Shaping a minibinder for a Vibrio GGDEF domain protein

The target is a GGDEF domain-containing protein from Vibrio, and the sequence used here may be just one domain of it.

Target sequence: RLSSRFYAMYTELDSTYQRTKTLAEYDHLTKLANRRQFQVQAEKTLLETPRNSHIWVLYIDLDNFKYVNDKYGHQIGDSLLVSFAEHVRRLCEAFNQQHYTYSLAARLSGDEFAIMLCAPSRKVDCATQFAQRLLDPMQKQDNSPLGHFPITASIGIATYPEDGQQIEKLLLNADTAMYQAKNAGKN

Starting binder, 64 residues: MTKEEKLDRALELIREYARDKFATGIIAKRKDGKRYIYVVTRDGELEFEIEEDGDEVRLRLRRR

Predicted complex (target, then binder):
């Protein structure tokens, strides 16, 4: 019947649209936002967030990730990325509950991640404390793959609006702070 | 030495310290014209502050 044919076609078009949208917005391995989705959502957050809120952007690089891939194989490397992303997700959820807020997390490429944190009521630099907790699994531990391999992290923090009024500038300044601390004397 | 070269030397000392202490990570931020580098190790965290004042670069260490 024509009505059942239209319904089946609509369902297929809708299913295709939803899959295409997911591929355009999320990293397939970690299920975090990809770079594009992070930038879109972060810019929207900057426009919509009240002026008395505190906002930080963290840029994270997993050190020695290429070495781990080369020595232990890509399956181990992928498992480390997934484990770190799950840790990021849990920390973001705890942060959101503690501060009655929201956060954004993304895998930007390879071994690079970004996080945006919003805190409406405090002047205390909770972004540094959050960054310290990101390192917890790497300190050595029984159940985390991150602690069993020679992986560490370098984290740069940028503060809105002092380090930029647009997400592109905030990401650049966080990345630059991280890069300079990690690679001093190499430029 | 230029100010850039002094800054690079200060950052290099921090990186060498982090390597010698087998740091699990480094956290870097800038605030109020200063750079803060936190080196996280098993024994705790050390905070380095780098301040640029004219042509001078000062490196300070704080224990937490």
């Amino acid at each position: 019947r024509l009505s059942s044919r239209f319904y089946a076609m609509y369902t297929e078009l809708d299913s295709t649209y939803q899959r295409t949208k997911t591929l355009a917005e999320y990293d397939h391995l970690t299920k975090l936002a990809n770079r594009r989705q992070f930038q879109v959502q972060a810019e929207k957050t900057l426009l919509e967030t009240p002026r008395n809120s505190h906002i930080w952007v963290l840029y994270i690089d997993l050190d020695n990730f290429k070495y781990v891939n080369d020595k232990y194989g890509h399956q181990i490397g992928d498992s480390l990325l997934v484990s770190f992303a799950e840790h990021v997700r849990r920390l973001c959820e705890a942060f959101n509950q503690q501060h009655y807020t929201y956060s954004l997390a993304a895998r930007l490429s390879g071994d690079e991640f970004a996080i945006m944190l919003c805190a409406p009521s405090r002047k205390v630099d909770c972004a540094t404390q959050f960054a310290q907790r990101l390192l917890d699994p790497m300190q050595k531990q029984d159940n985390s793959p991150l602690g069993h391999f020679p992986i560490t992290a370098s984290i740069g923090i940028a503060t809105y609006p002092e380090d930029g009024q647009q997400i592109e500038k905030l990401l650049l300044n966080a990345d630059t702070a991280m890069y300079q601390a990690k690679n001093a004397g190499k430029n | 030495m230029t100010k850039e070269e002094k800054l690079d030397r200060a950052l290099e000392l921090i990186r060498e310290y982090a390597r010698d202490k087998f740091a699990t990570g480094i956290i870097a931020k800038r605030k109020d014209g200063k750079r803060y580098i936190y080196v996280v190790t098993r024994d705790g965290e050390l905070e380095f502050e780098i301040e640029e004042d004219g042509d001078e670069v000062r490196l300070r260490l704080r224990r937490r």

The site centres on the target strand running from Thr152 to Ile157, flanked by one helix bearing Thr128, Gln132 and Leu135 and another bearing Ala177, Gln180 and Ala184. The binder's first strand pairs with that target strand through backbone hydrogen bonds, while its first helix rests against Gln180 and Ala184.

All structures and outcomes here are computed, with no affinity measurement behind them. Each variant is compared with the working design, the best so far, and its mutations are kept only if it improves on that design. Mutations always refer to the binder.

What happens when Ile27Leu and Arg30Trp, in the first strand, are combined with Val40Phe in the second? Prediction: the variant scores far below the starting design, and no reliable binding arrangement emerges. Originally, Ile27 nestles among the target's Ala131, Gln132, Leu135, Ile155 and Ile157, Arg30 hydrogen-bonds to target Gln180, and Val40 touches target Leu135. With all of these changed together, no single mutation can be blamed.

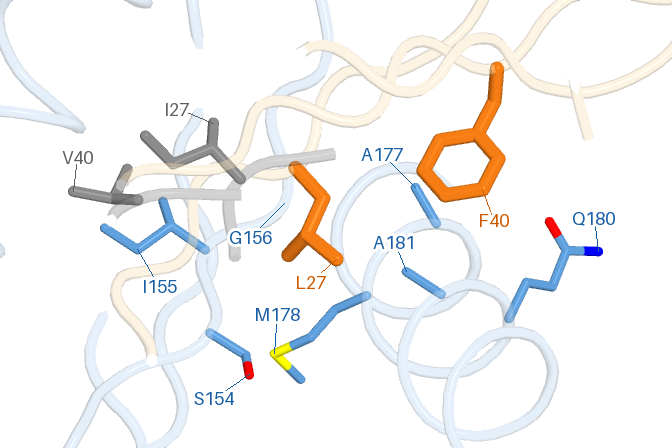
Ile27Leu and Val40Phe with target Ile155, Ala177 and Gln180; old side chains are gray, new ones orange and target residues blue. Only one of the repeated predictions is pictured each time, with dashes for its possible hydrogen bonds; the text counts only contacts that most of the models share.

How does Glu45Asn, in the third strand, fare? Prediction: computed affinity is essentially unchanged. Asparagine keeps the hydrogen bond that glutamate makes to the target's Gln132. That partner is neutral, so a negative charge seems unnecessary here.

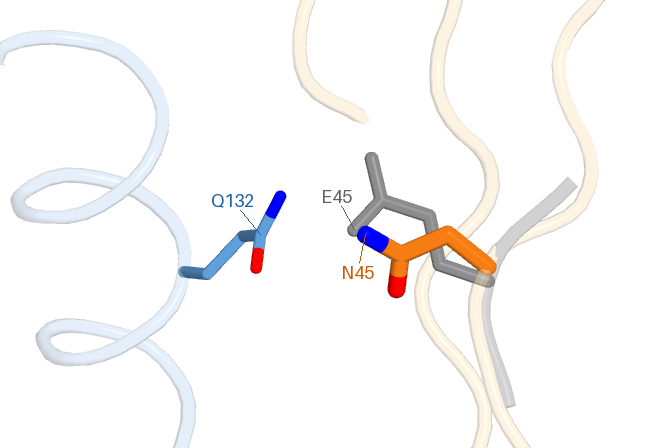
Glu45Asn with target Gln132.

What about Arg15Tyr in the first helix, together with Lys29Glu and Tyr38Phe in the sheet? Prediction: this is a poorer predicted binder. Tyr15 trades arginine's hydrogen bond to the backbone of target Ala184 for packing, and Phe38 still rests on target Thr128. Glu29 loses the salt bridge to target Asp125, although binder Lys31 forms one instead. Placing an acid near Asp125 is a plausible cost, but it is not tested alone.

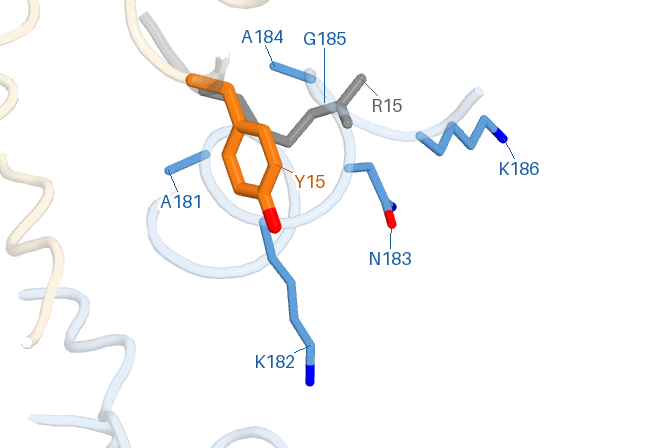
Arg15Tyr with target residues Ala181 to Lys186.

Does Asp8Leu, in the first helix, matter? Prediction: the calculation is about neutral. Aspartate only grazes the target's Ala184 and Gly185, and leucine only grazes Ala184. A hydrophobic side chain presumably finds little to bury at this fringe.

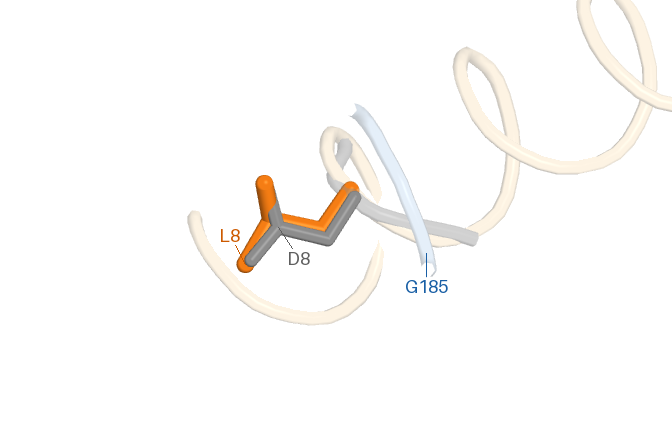
Asp8Leu with target Gly185.

What does Arg30Leu do on its own? Prediction: it is strongly disfavored by the calculation, which no longer settles on a dependable complex. Leucine can neither donate arginine's hydrogen bond to target Gln180 nor offer a positive charge to the nearby target Asp163. Either loss could contribute.

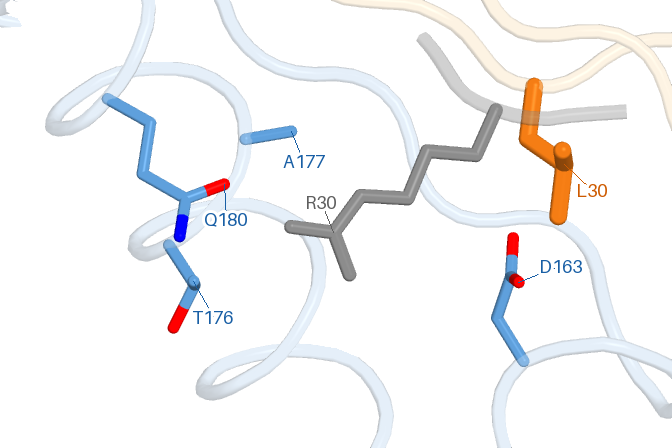
Arg30Leu, overlaid on the earlier design's pose, with target Asp163, Thr176, Ala177 and Gln180.

And Arg30Tyr, accompanied by Glu45His and by Ala23His in the loop before the first strand? Prediction: computed affinity decreases. His23 remains at the margin of target Thr152, and His45 preserves the hydrogen bond to target Gln132. Tyr30 lies against target Ala177 and gives up the bond to Gln180. Position 30 is the likeliest culprit, though its effect is not separated from the others.

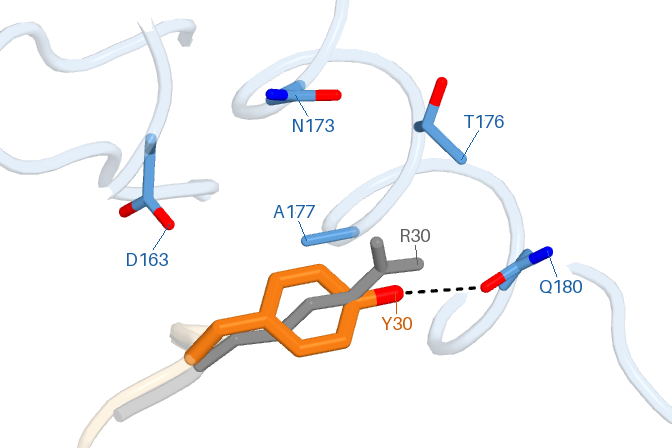
Arg30Tyr with target Asp163, Asn173, Thr176, Ala177 and Gln180.

Where does Arg30Lys leave the design? Prediction: it scores about level with the working design. Lysine also lacks the hydrogen bond to target Gln180, and merely brushes target Ile157 and Asp163. That bond is therefore apparently dispensable. What arginine and lysine share, and leucine, tyrosine and tryptophan lack, is a long, flexible, positively charged side chain.

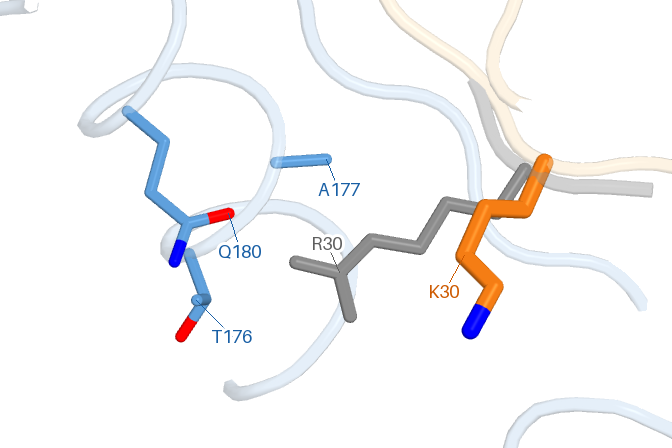
Arg30Lys with target Thr176, Ala177 and Gln180.

What comes of Thr24Leu, at the start of the first strand? Prediction: the mutation is predicted to strengthen binding, and this becomes the working design. Leucine retains the backbone pairing with target Ala153 and the packing against Met138 and Gln139, while dropping threonine's hydrogen bond to Gln139. A larger nonpolar side chain probably covers the methionine better. The same bond vanishes with Glu45Asn and Asp8Leu at no evident cost, suggesting it is worth little.

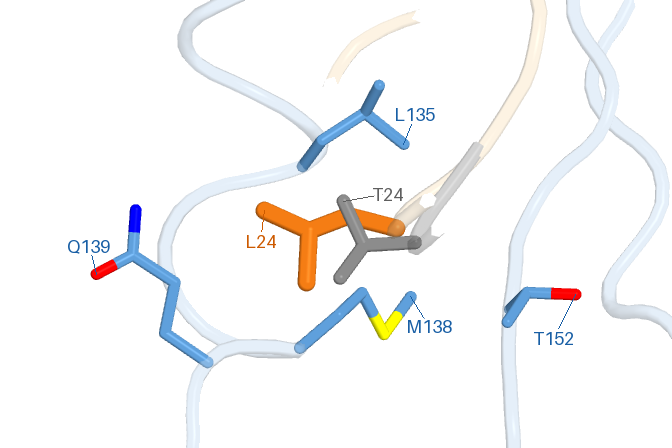
Thr24Leu with target Leu135, Met138, Gln139 and Thr152.

With Leu24 in place, how do Ala23Pro, Gly25Glu and Glu45Ile perform together? Prediction: the variant falls far below the working design, with no trustworthy placement on the target. Beforehand, Ala23 skims target Thr152, Gly25 lies beside target Leu135, Thr152 and Ala153, and Glu45 leans on target Gln132. Proline might distort the entry to the strand, glutamate might crowd the pairing, and isoleucine offers no polar group. These possibilities remain entangled.

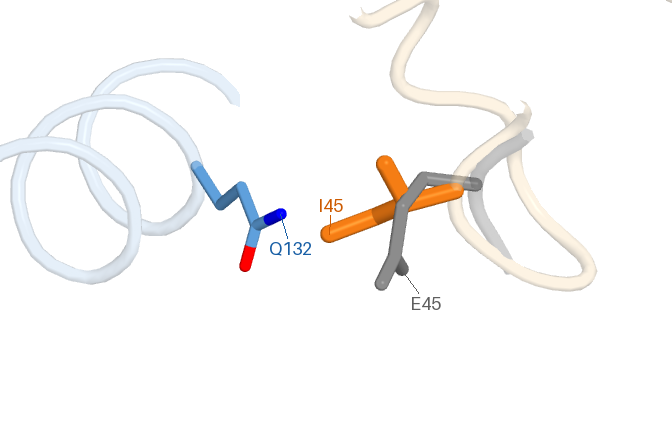
Glu45Ile, overlaid on the earlier design's pose, with target Gln132.

What does Val40Phe do alone? Prediction: computed affinity decreases sharply. Both valine and phenylalanine contact target Leu135, so the contacts do not explain the drop. The ring may simply be too bulky for the space against this helix.

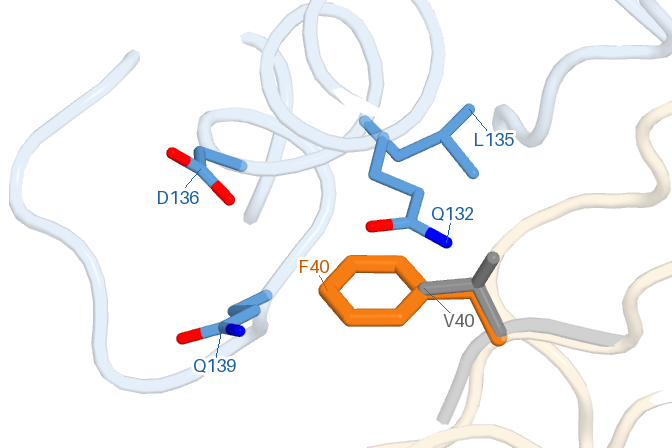
Val40Phe with target Gln132, Leu135, Asp136 and Gln139.

What follows from Gly25Leu, within the first strand? Prediction: it is a much poorer predicted binder, and its position on the target becomes uncertain. Glycine makes only glancing contact with target Leu135, Thr152 and Ala153. Its lack of a side chain may be exactly what lets the strands approach, which would also fit the result for the variant containing Glu25.

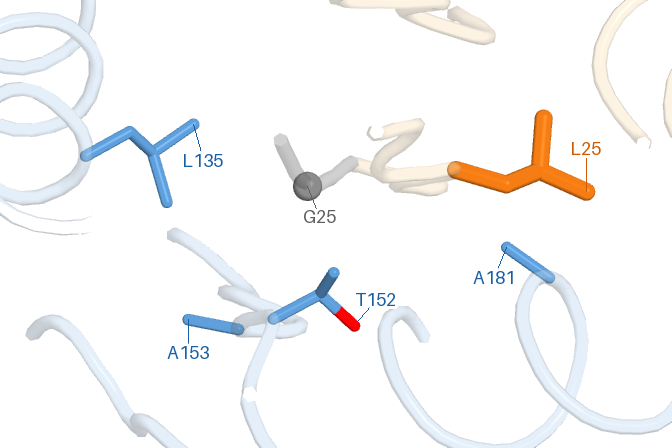
Gly25Leu, overlaid on the earlier design's pose, with target Leu135, Thr152, Ala153 and Ala181.

How is Ile37Leu, in the second strand, received? Prediction: the calculation disfavors it. Leucine presses on target Ala181, which isoleucine hardly reaches, while binder Ile26 loses contact with target Ser154 and binder Arg15 gains contacts. These shifts give no clear explanation. Isoleucine's branching next to the backbone generally suits strands and may support the binder's sheet better.

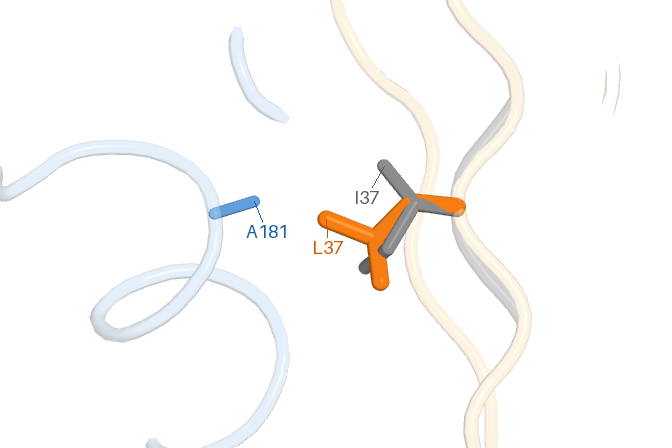
Ile37Leu with target Ala181.

What is the effect of Ala23Val, Lys29Arg and Tyr36Ile together? Prediction: the variant scores above the working design and replaces it, carrying all three forward. Arg29 keeps lysine's salt bridge to target Asp125, hydrogen bond to Thr128 and packing on Ile157, and adds a hydrogen bond to Thr159. Binder Lys31 also pairs with Asp125. Val23 stays peripheral, and position 36 has no persistent target contact before or after. Arginine's broad hydrogen-bonding head is an appealing explanation, but the gain belongs to the combination.

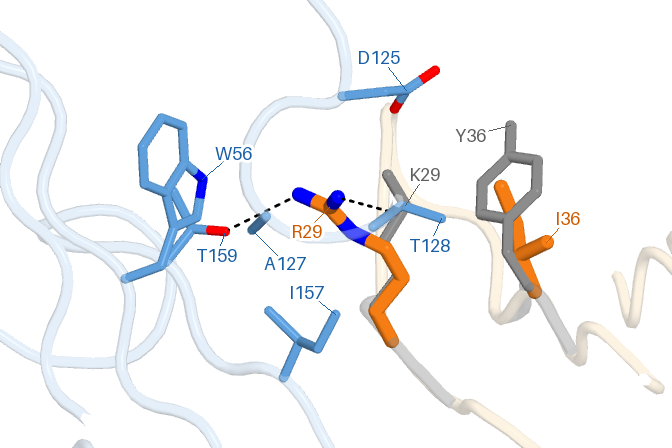
Lys29Arg and Tyr36Ile with target Trp56, Asp125, Thr128, Ile157 and Thr159.

What about Ala28Met, in the middle of the first strand? Prediction: there is no appreciable change. The backbone bonds to target Ile155 and Ile157 persist, as does packing on Ala177 and Ala181. Methionine also reaches Gln180, so there seems to be room for a flexible side chain, though little reward.

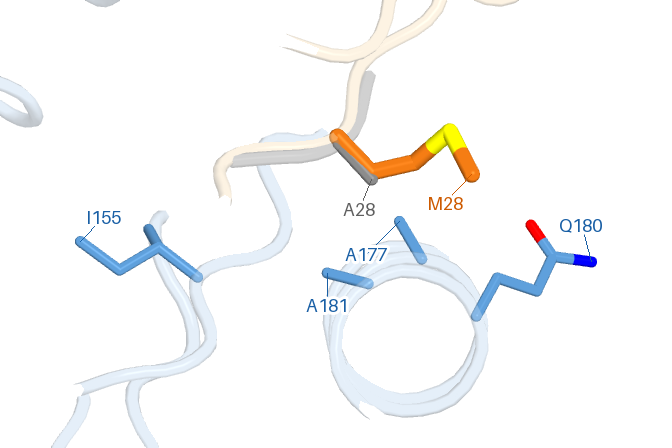
Ala28Met with target Ile155, Ala177, Gln180 and Ala181.

How do Gly25Leu, Arg29Val and Lys31Arg, all in the first strand, fare as a set? Prediction: they are predicted to weaken binding greatly. Leu25 now contacts target Leu135 and Ala153, but binder Leu24 leaves target Met138 and binder Val40 leaves Leu135, as though the surfaces are wedged apart. Val29 keeps only the packing on target Ile157, while Arg31 maintains the salt bridge to Asp125. Gly25Leu is already heavily disfavored alone, so the cost of valine is unknown.

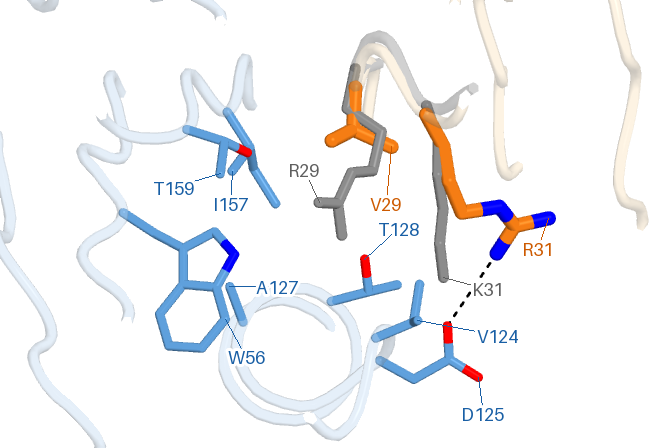
Arg29Val and Lys31Arg with target Asp125, Thr128, Ile157 and Thr159.

What does Ile26Thr, in the same strand, bring? Prediction: computed affinity increases, and the mutation joins the working design. Threonine preserves the backbone bonds to target Ala153 and Ile155 and the contact with Ala181, but no longer touches Ala184. Elsewhere, binder Leu11 gains contact with target Asn183, and Lys31 loses its salt bridge. The reason is not obvious; perhaps a smaller side chain that still suits a strand lets the binder's helix settle closer.

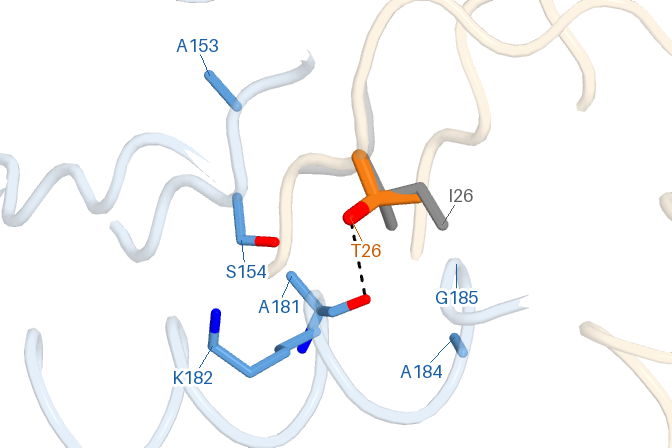
Ile26Thr with target Ala153, Ser154, Ala181 and Ala184.

Does Val23Ile, in the loop, make a difference? Prediction: the two designs score about the same. Isoleucine, like valine, only skims target Thr152, and it also grazes Gly185. The extra carbon apparently buries little.

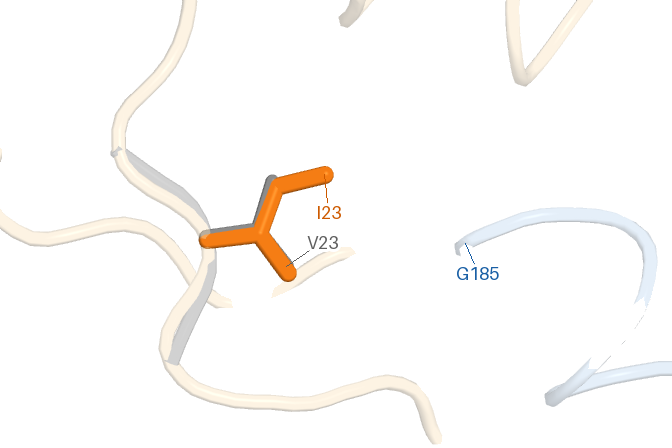
Val23Ile with target Gly185.

The best design overall thus carries Ala23Val, Thr24Leu, Ile26Thr, Lys29Arg and Tyr36Ile. It is a far better predicted binder than the start, with a confidently modelled interface.

Final sequence: MTKEEKLDRALELIREYARDKFVLGTIARRKDGKRIIYVVTRDGELEFEIEEDGDEVRLRLRRR

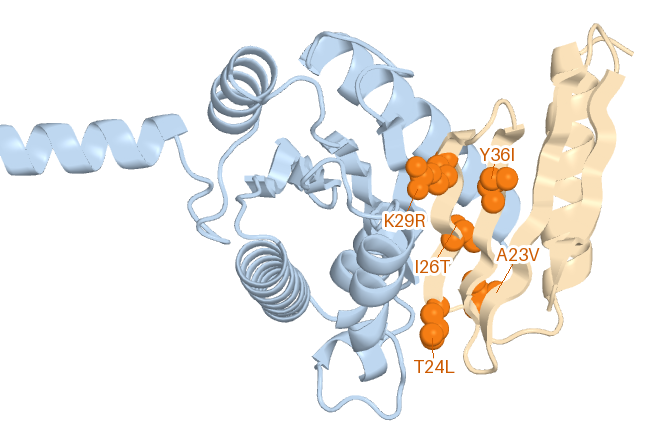
The final complex, with the target pale blue, the binder pale orange and side chains that differ from the start as orange spheres.

What, then, does this target want? The predictions favor a binder strand whose positions 24, 26 and 28 pair with the target backbone at Ala153, Ile155 and Ile157. Along it, they favor leucine at 24 against target Met138, glycine at 25 and compact threonine at 26. Ile27 fills the hydrophobic patch by target Ile155 and Ile157, and alanine suffices at 28. Arginine at 29, facing target Asp125, Thr128 and Thr159, is favored as part of a combination, and position 30 does best with arginine or lysine.

Around that strand, the modelled interface rests on binder Leu11, Ile14 and Arg15 near target Ala184, Arg35 at target Gln180, Tyr38 on target Thr128, a small hydrophobic residue at 40 on target Leu135, and a polar partner at 45 for target Gln132. The calculations offer little for extra hydrophobic bulk at 8, 23 or 28, and they argue against leucine at 30 or 37, phenylalanine at 40, and a large side chain at 25.